Antibody Fv variants against a FeoA domain

The target is a FeoA domain from Eubacteriales.

Target sequence: MPLNLADKNKIYIIQRIVGNKDMVHRLQSLGFVVGSKISVLSEINENYVVVIKDIKIGLAKEYVKRIIVA

Starting Fv, with VH and VL each numbered sequentially: VH: EVQLVQSGAEVKKPGASVKVSCKASGYTFTDFAIHWVRQAPGQGLEWIGGIFPKYGITKYRQKFQGRVTMTADTSTSTVYMELSSLRSEDTAVYYCARYLQDEDSSDTPQLKMVWGQGTLVTVSS VL: DVQVTQSPSSLSASVGDRVTITCRSSQSDDDDDDVNLISWYLHKPGKAPQLLIYENSNRASGVPDRFSGSGSGTDFTLTISSLQPEDFATYYCMQDYNEPYTFGQGTKVEIK

The predicted pose of the binder on its target:
Amino acid sequence: MPLNLADKNKIYIIQRIVGNKDMVHRLQSLGFVVGSKISVLSEINENYVVVIKDIKIGLAKEYVKRIIVA
Amino acid sequence: EVQLVQSGAEVKKPGASVKVSCKASGYTFTDFAIHWVRQAPGQGLEWIGGIFPKYGITKYRQKFQGRVTMTADTSTSTVYMELSSLRSEDTAVYYCARYLQDEDSSDTPQLKMVWGQGTLVTVSS
Amino acid sequence: DVQVTQSPSSLSASVGDRVTITCRSSQSDDDDDDVNLISWYLHKPGKAPQLLIYENSNRASGVPDRFSGSGSGTDFTLTISSLQPEDFATYYCMQDYNEPYTFGQGTKVEIK
């Protein structure tokens, strides 16, 4: 499921990152890698605050929808 | 090389249980989900469920909820799918599978899927 | 659950023909339509399924460029531009954006 559809404050596991080479590389460089725990804290106007490796990161929906979780 | 090797064919009677193994090699076992898919004779493919070994997280298709159990043994890099209360309709080839991002095509990252060889489970009186 | 429906259920074709298979999802997989989690598989008896197309339009590793995927929303298409002898098989679409993952009924492509 794309992360933008995930319940807030629930822990999910990254299954894969979808997108072109630049998108995948950009997300991986920020720590979004397969097997990592992730959660969504909030969403305001298609901007998401997510937690990865105990760090809060703000992401636009364009990036968040590329992170496939289960 | 990433490989999934499954246990051999099984013949079972209605009401019994079957436990199919899927041994993984060539990658960090705990980091990737393993999915189970089956095909009954003359039927299409059907997703059964999946397990994420690192956290022991399982998800099952509703029709199998209560009859299927997926477990992992990290010391042997093996996933098990157990299906109980077998019926003749459960006769199928059972596959384990996982997604793999192809690292050898770094200029154009591509998704690949690695499948086990399949395990025939026959349920007959 | 998301239902996916293929059309046709079978077809006959000759080597060199252009083949088109359609897949309809009961729900859209994203409200923006630029992330479409539809996959296409090739399956031959006695072999494991083979991933052809993922995320609607991306060819899996090692898949020839005669295979292409297109579509958006609820309607998706697999195209084989010039059918080869090894392409006679059953083809499945699958949605994998939300669990449970669901397969279409299959489309059997037979030699004419």
């Amino acid at each position: 499921m794309p992360l933008n559809l995930a319940d807030k404050n629930k822990i999910y596991i990254i299954q894969r990152i979808v997108g072109n080479k630049d998108m995948v590389h950009r997300l991986q460089s920020l720590g979004f890698v397969v097997g990592s725990k992730i959660s969504v804290l909030s969403e305001i106007n298609e901007n998401y605050v997510v937690v990865i490796k105990d760090i809060k990161i703000g992401l636009a929906k364009e990036y968040v929808k590329r992170i496939i979780v289960a | 090389e990433v490989q999934l090797v499954q246990s051999g064919a099984e013949v079972k009677k209605p009401g019994a249980s079957v436990k199919v193994s899927c041994k993984a090699s060539g990658y960090t076992f705990t980091d990737f989900a393993i999915h189970w898919v089956r095909q009954a004779p003359g039927q299409g493919l059907e997703w059964i469920g999946g397990i994420f070994p690192k956290y022991g997280i399982t998800k099952y298709r509703q029709k199998f909820q209560g009859r299927v159990t997926m477990t992992a043994d990290t010391s042997t890099s093996t996933v098990y799918m157990e299906l109980s209360s077998l019926r003749s309709e459960d006769t199928a080839v059972y596959y384990c599978a996982r997604y793999l991002q192809d690292e050898d095509s770094s200029d154009t990252p591509q998704l690949k899927m690695v499948w086990g060889q399949g395990t025939l489970v026959t349920v007959s009186s | 659950d998301v239902q996916v429906t293929q059309s046709p259920s079978s077809l006959s074709a000759s080597v060199g023909d252009r083949v088109t298979i359609t897949c309809r999802s009961s729900q859209s997989d994203d409200d923006d339509d630029d992330v479409n989690l539809i996959s296409w598989y090739l399956h031959k008896p006695g072999k494991a399924p083979q991933l052809l197309i993922y995320e609607n339009s991306n060819r899996a590793s090692g898949v020839p460029d005669r295979f292409s995927g297109s579509g958006s929303g609820t309607d998706f298409t697999l195209t084989i531009s010039s059918l080869q002898p090894e392409d006679f098989a059953t083809y499945y679409c699958m949605q994998d954006y939300n669990e449970p993952y669901t397969f279409g009924q299959g489309t059997k492509v037979e030699i004419k």

All structures and binding outcomes here come from computation, and none has been measured.

1. The first design carries VL V35D/Y97D and is predicted to bind worse than the starting Fv, which remains the parent sequence, the best so far and the base for further mutations. A valine in CDR-L1 and a tyrosine in CDR-L3 both become small, negatively charged aspartates. Neither Fv can be placed reliably on the target, so contacts cannot explain the result.

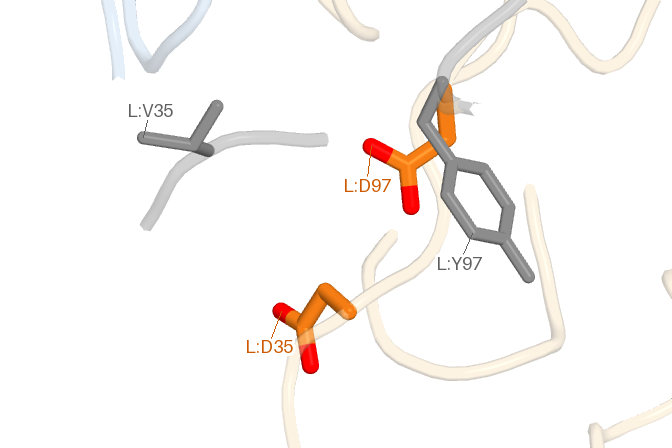
VL V35D/Y97D, with the old binder laid onto the new pose and no target residue near enough to draw; close-ups show old side chains in gray, new ones in orange and target residues in blue. Here and below, any dashes link polar atoms that lie close in one sampled model; a bond that most other predictions lack is treated as absent in the text.

2. VH K54H leaves predicted binding about the same. This CDR-H2 mutation trades a long, positive side chain for a compact, mostly neutral ring. The binding geometry is uncertain with either residue, and the parent sequence keeps its lysine.

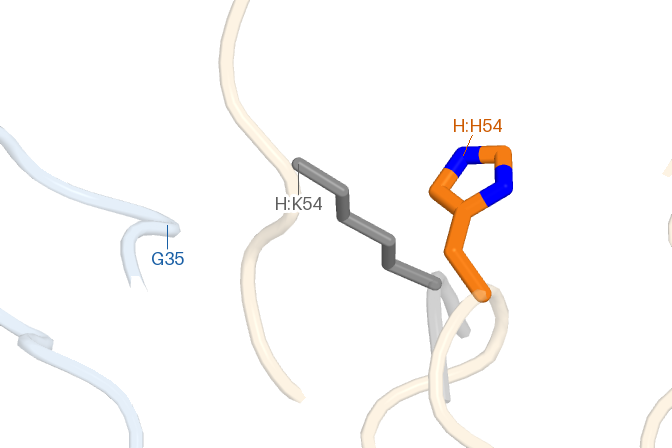
VH K54H, shown with target G35.

3. With VH S106G and VL D32Q together, the modelled interaction is essentially unchanged. The first mutation removes a hydroxyl-bearing side chain from CDR-H3, and the second removes a negative charge from CDR-L1. The Fv still has no well-defined position on the target, and neither mutation is carried forward.

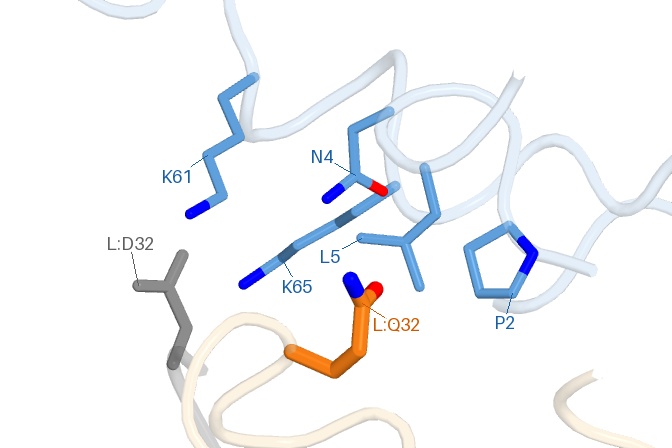
VL D32Q, shown with target P2, N4, L5, K61 and K65.

4. VH F52Y comes out level with the parent sequence in the prediction. The mutation preserves an aromatic ring in CDR-H2 and adds a hydroxyl at its tip. Without a dependable model of the complex, we cannot say what that hydroxyl meets. Phenylalanine stays.

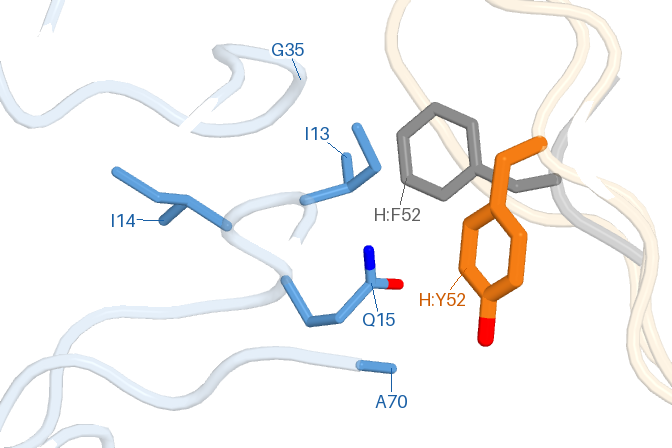
VH F52Y, shown with target I13, I14, Q15, G35 and A70.

5. VL D30Y is expected neither to help nor to hurt. It puts a large, neutral ring into a run of aspartates in CDR-L1. Although the chemistry changes considerably, the placement of the Fv remains unresolved, and the mutation is set aside.

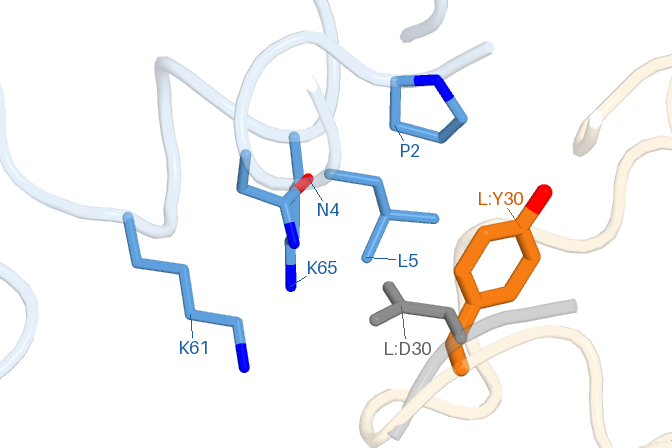
VL D30Y, shown with target P2, N4, L5, K61 and K65.

6. VL Y97T is predicted to destabilize the complex and is not kept. Threonine retains a hydroxyl at this CDR-L3 position but lacks the ring and reach of tyrosine. There are no trustworthy contacts to compare, though the outcome suggests that a hydroxyl on a short side chain is not enough.

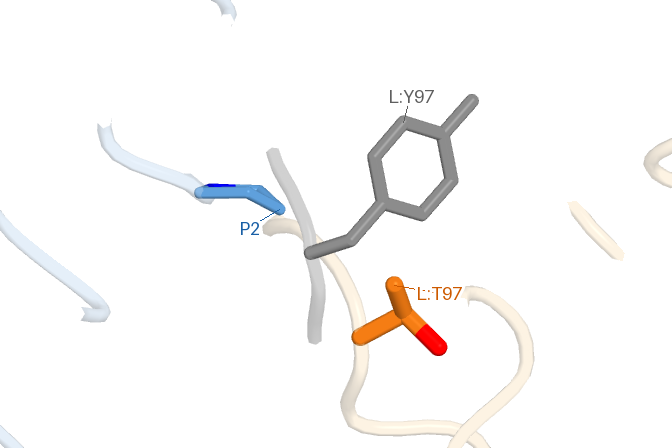
VL Y97T, shown with target P2.

7. VL Y97D, now on its own, comes out behind in the prediction. Again the structures are too uncertain to interpret. Two smaller residues, one neutral and one charged, have each fared worse than tyrosine, so a reasonable inference is that its size or aromatic surface matters. This mutation could also account for the outcome of design 1. The parent sequence is unchanged.

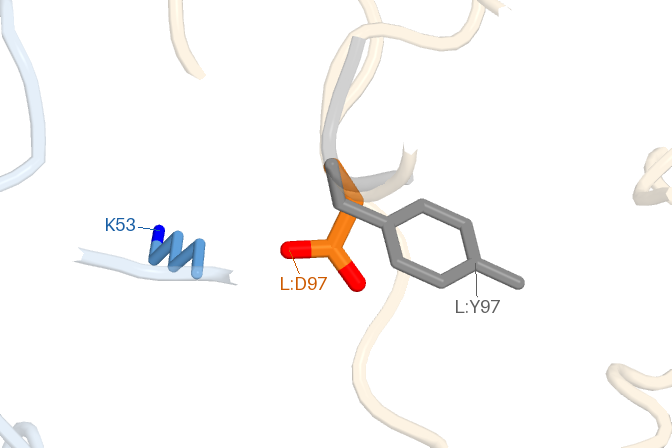
VL Y97D, with the old binder laid onto the new pose and target K53 drawn.

8. The design with VH D107G is predicted to bind better. Where the parent had no reliable placement, this CDR-H3 glycine now lies just within reach of target K21, on a helix. So faint a contact does not explain the gain. Glycine allows backbone conformations that other residues disfavor, and it may let the loop settle against the helix. This design becomes the parent sequence.

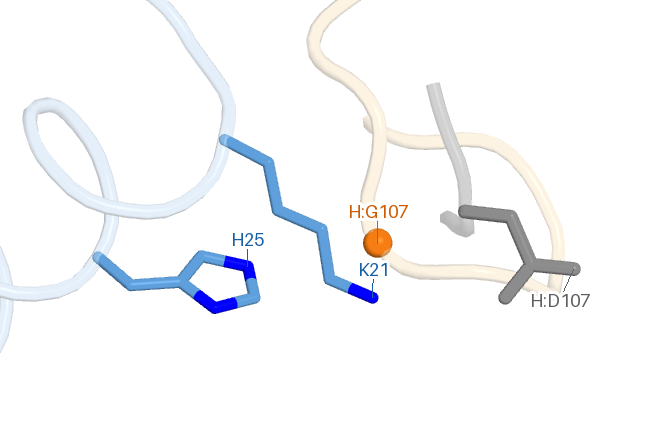
VH D107G, with the old binder laid onto the new pose and target K21 and H25 drawn.

9. When VL V35D is added, the modelled interaction gets much stronger. The CDR-L1 valine rested against target K65, a helix residue. Aspartate keeps that contact and adds a salt bridge, giving the lysine a charged partner that valine could not supply. The Fv also shifts on the target. The backbones of VH D31 and VH A33 gain hydrogen bonds to target Q15, and VH Q101 gains one to the backbone of target I17. In exchange, VH F52 leaves target Q15, while VH Y55 loses its packing against target I13 and its hydrogen bond to the backbone of target G35. The benefit probably reflects both the charge pair and the new seating. Recall that design 1 held this same mutation, but with VL Y97D and without VH D107G: a combination can conceal a useful change. VL V35D joins the parent sequence.

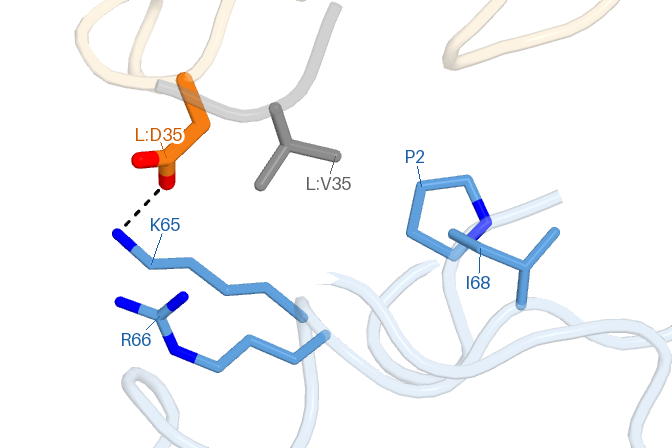
VL V35D, shown with target P2, K65, R66 and I68.

10. VH K54Y/I57D is predicted to stabilize the complex. Both positions lie in CDR-H2. VH K54 only grazed target I13, whereas the tyrosine lies against target I13 and K37, both strand residues. A ring plausibly suits this spot because it can cover the isoleucine and the hydrocarbon stem of the lysine without bringing like charges together. VH I57 had no consistent partner, and the aspartate forms a salt bridge with target K10, in a loop. VH Y55 now packs against that lysine too. The mutations arrive together, so neither can take the credit alone, and both enter the parent sequence.

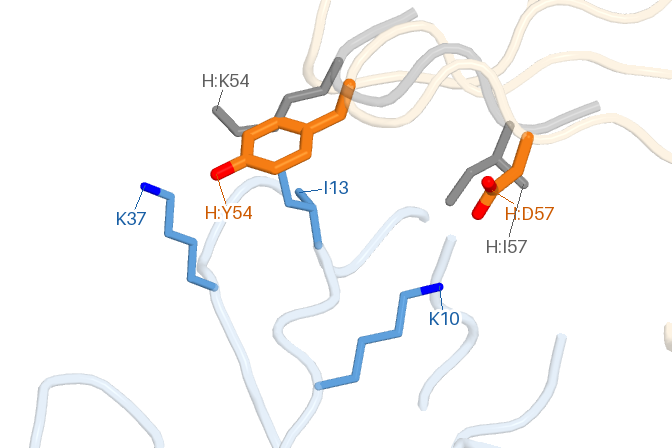
VH K54Y/I57D, shown with target K10, I13 and K37.

11. VL N98S makes little difference to predicted binding. The CDR-L3 asparagine sits against target P2, near the N terminus, and the shorter serine scarcely reaches it. Close packing from this position therefore appears to contribute little. The parent sequence retains asparagine.

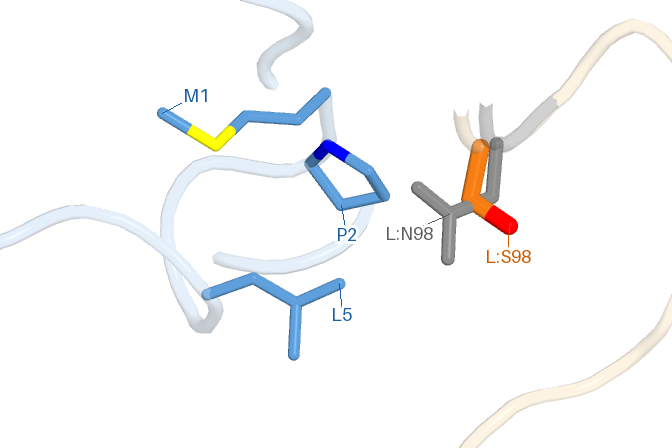
VL N98S, shown with target M1, P2 and L5.

12. The design carrying VH Y55N is predicted to bind about as well as the parent sequence. The tyrosine packs against target K10 and I11 and hydrogen-bonds to the backbone of the latter, while asparagine manages only a glancing contact with target K10. Meanwhile, the neighboring VH Y54 picks up packing against target I11, which may offset some of the loss. A residue can look well connected in a model and still be replaceable. The mutation is not adopted.

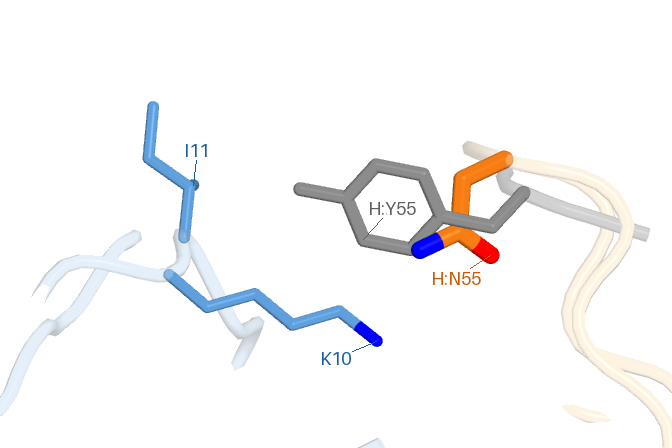
VH Y55N, shown with target K10 and I11.

13. Combining VH F52Y with VL L37V is expected to hurt binding. VH F52 touches both I13 and A70 on the target's strands, but tyrosine keeps only the alanine contact. In CDR-L1, VL L37 rests on target V18, which the shorter valine hardly reaches. Each mutation thus gives up some hydrophobic packing, and either could be responsible. VH F52Y was neutral in design 4, but that parent had no settled interface, so we cannot assume it is harmless here. Both are left behind.

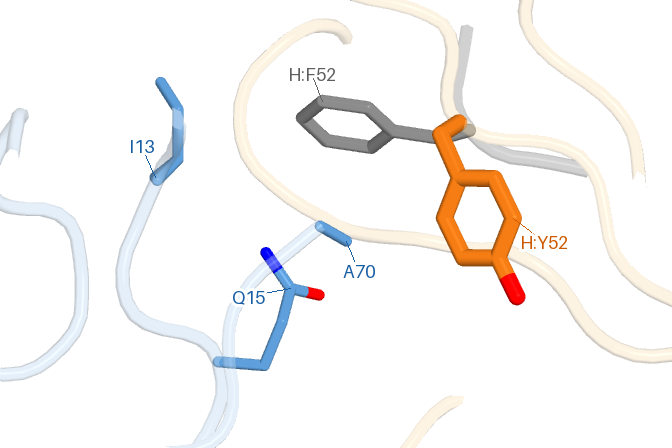
VH F52Y, shown with target I13, Q15 and A70.

14. With VH Y55D, the modelled interaction holds roughly steady. Like asparagine, aspartate gives up the tyrosine's packing and hydrogen bond and merely brushes target K10. The salt bridge from VH D57 to that lysine also disappears. The contacts do not explain why these losses cost so little, but the two substitutions suggest that VH position 55 is tolerant, and this one suggests that the salt bridge is not essential. The parent sequence stays as it is.

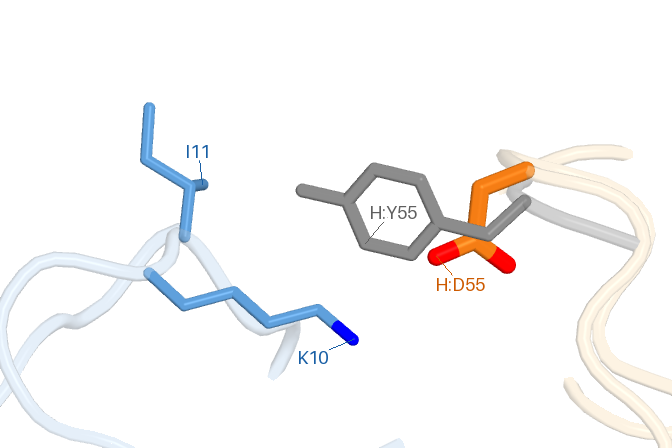
VH Y55D, shown with target K10 and I11.

15. VH F32E/F52L comes out far behind in the prediction. In CDR-H1, glutamate still contacts target V34, as VH F32 did, but it sets a charged group beside a nonpolar side chain. Leucine at VH position 52 keeps target A70 and loses target I13. The rest of CDR-H2 rearranges: VH Y54 comes away from target I13 and K37, and VH Y55 trades its packing on target K10 for target I13. A poorly accommodated charge and a disrupted aromatic cluster are both plausible causes, and this design cannot separate them. Neither mutation is kept.

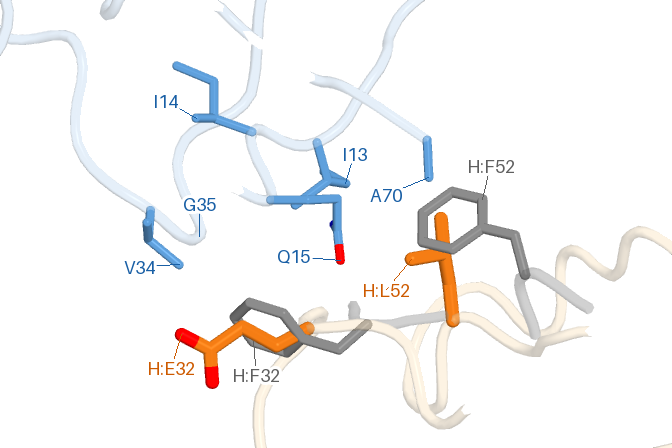
VH F32E/F52L, shown with target I13, I14, Q15, V34, G35 and A70.

16. Pairing VH D31F with VL Y97D makes the modelled interaction weaker. In CDR-H1, phenylalanine preserves the aspartate's contact with target I13 and its backbone hydrogen bond to target Q15, and it also reaches target G35. VH F32 gains packing against target Q15 as well. The losses are in VL, where Y97 lay against target P2 and I68 and hydrogen-bonded to the backbone of target K65. Aspartate there only skims target M1 and P2. Since VL Y97D was also unfavorable alone in design 7, it is the likelier cause, while the effect of VH D31F by itself remains unknown. The pair is not carried forward.

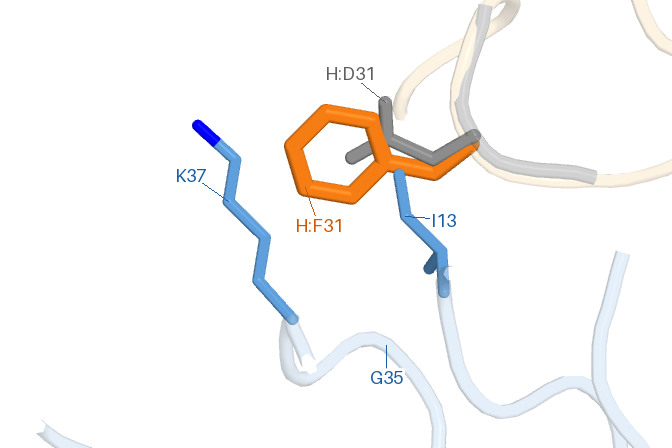
VH D31F, shown with target I13, G35 and K37.

17. The design with VH G107S/L111Y is predicted to bind worse. Both mutations fall in CDR-H3. Leucine made only slight contact with target R16, whereas tyrosine packs against it and hydrogen-bonds to the backbone of target I17. VL D96 also gains a salt bridge to target R16. However, the backbone of VH G107 had a hydrogen bond to target H25, and serine finds no lasting partner. VH Q101 loses its hydrogen bond to target I17, and target K21 loses both a backbone hydrogen bond from VH S106 and packing from VH P109. The loop's hold on the helix seems to matter more than the new contacts. That fits the role proposed for glycine in design 8, although the bulky tyrosine could also displace the loop. The parent sequence is retained.

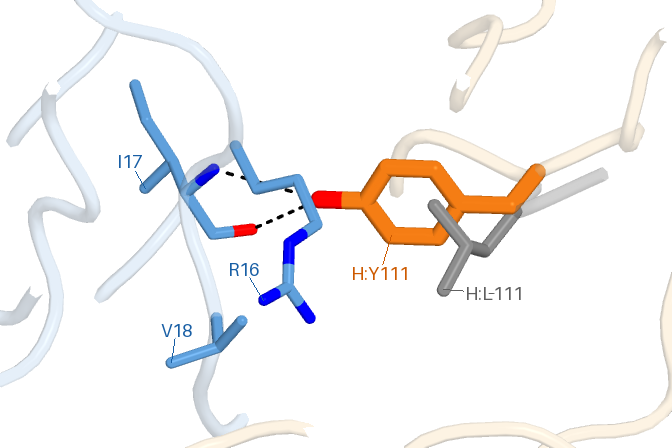
VH L111Y, shown with target R16, I17 and V18.

The best overall is design 10, which carries VH K54Y/I57D/D107G and VL V35D. It is predicted to bind far better than the starting Fv, and its interface is modelled with confidence.

Final sequence: VH: EVQLVQSGAEVKKPGASVKVSCKASGYTFTDFAIHWVRQAPGQGLEWIGGIFPYYGDTKYRQKFQGRVTMTADTSTSTVYMELSSLRSEDTAVYYCARYLQDEDSSGTPQLKMVWGQGTLVTVSS VL: DVQVTQSPSSLSASVGDRVTITCRSSQSDDDDDDDNLISWYLHKPGKAPQLLIYENSNRASGVPDRFSGSGSGTDFTLTISSLQPEDFATYYCMQDYNEPYTFGQGTKVEIK

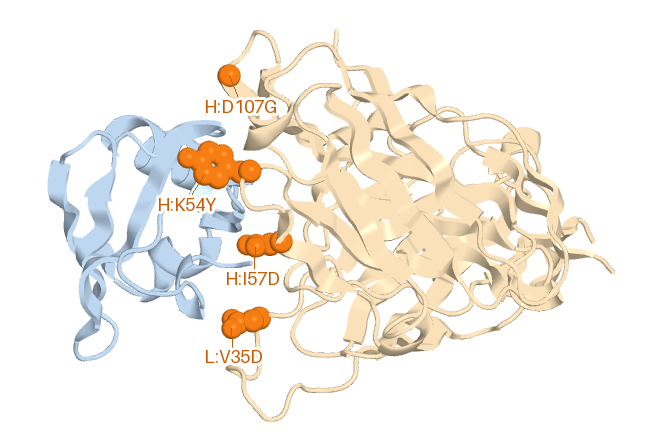
The whole final complex, with the target in pale blue, the binder in pale orange and the side chains that differ from the start as orange spheres.

What does this target want from a binder? The predictions favor acidic side chains facing its lysines. The clearest case is VL D35 opposite target K65. VL D32 also pairs with target K61 and VH D57 with target K10, though neither pairing is shown to be necessary. In CDR-H3, they favor glycine at VH position 107, in a stretch that meets target K21, V24 and H25 through backbone hydrogen bonds and proline packing.

They also favor aromatic and hydrophobic side chains over the target's nonpolar patches: VL Y97 against target P2 and I68, VH F52 and Y54 around target I13, VH F32 on target V34, and VL L37 on target V18. Support is firmest for VL Y97, since the case for the others rests on paired mutations. Hydrogen bonds from VH D31, VH A33, VH Q101 and VL D96 to the target strand from Q15 to I17 tie these regions together.

VH position 55 and VL position 98 tolerate the smaller polar residues tried. The predictions argue against shrinking VL Y97 and, less directly, against thinning the hydrophobic contacts or adding CDR-H3 contacts at the expense of that loop's fit to the target helix.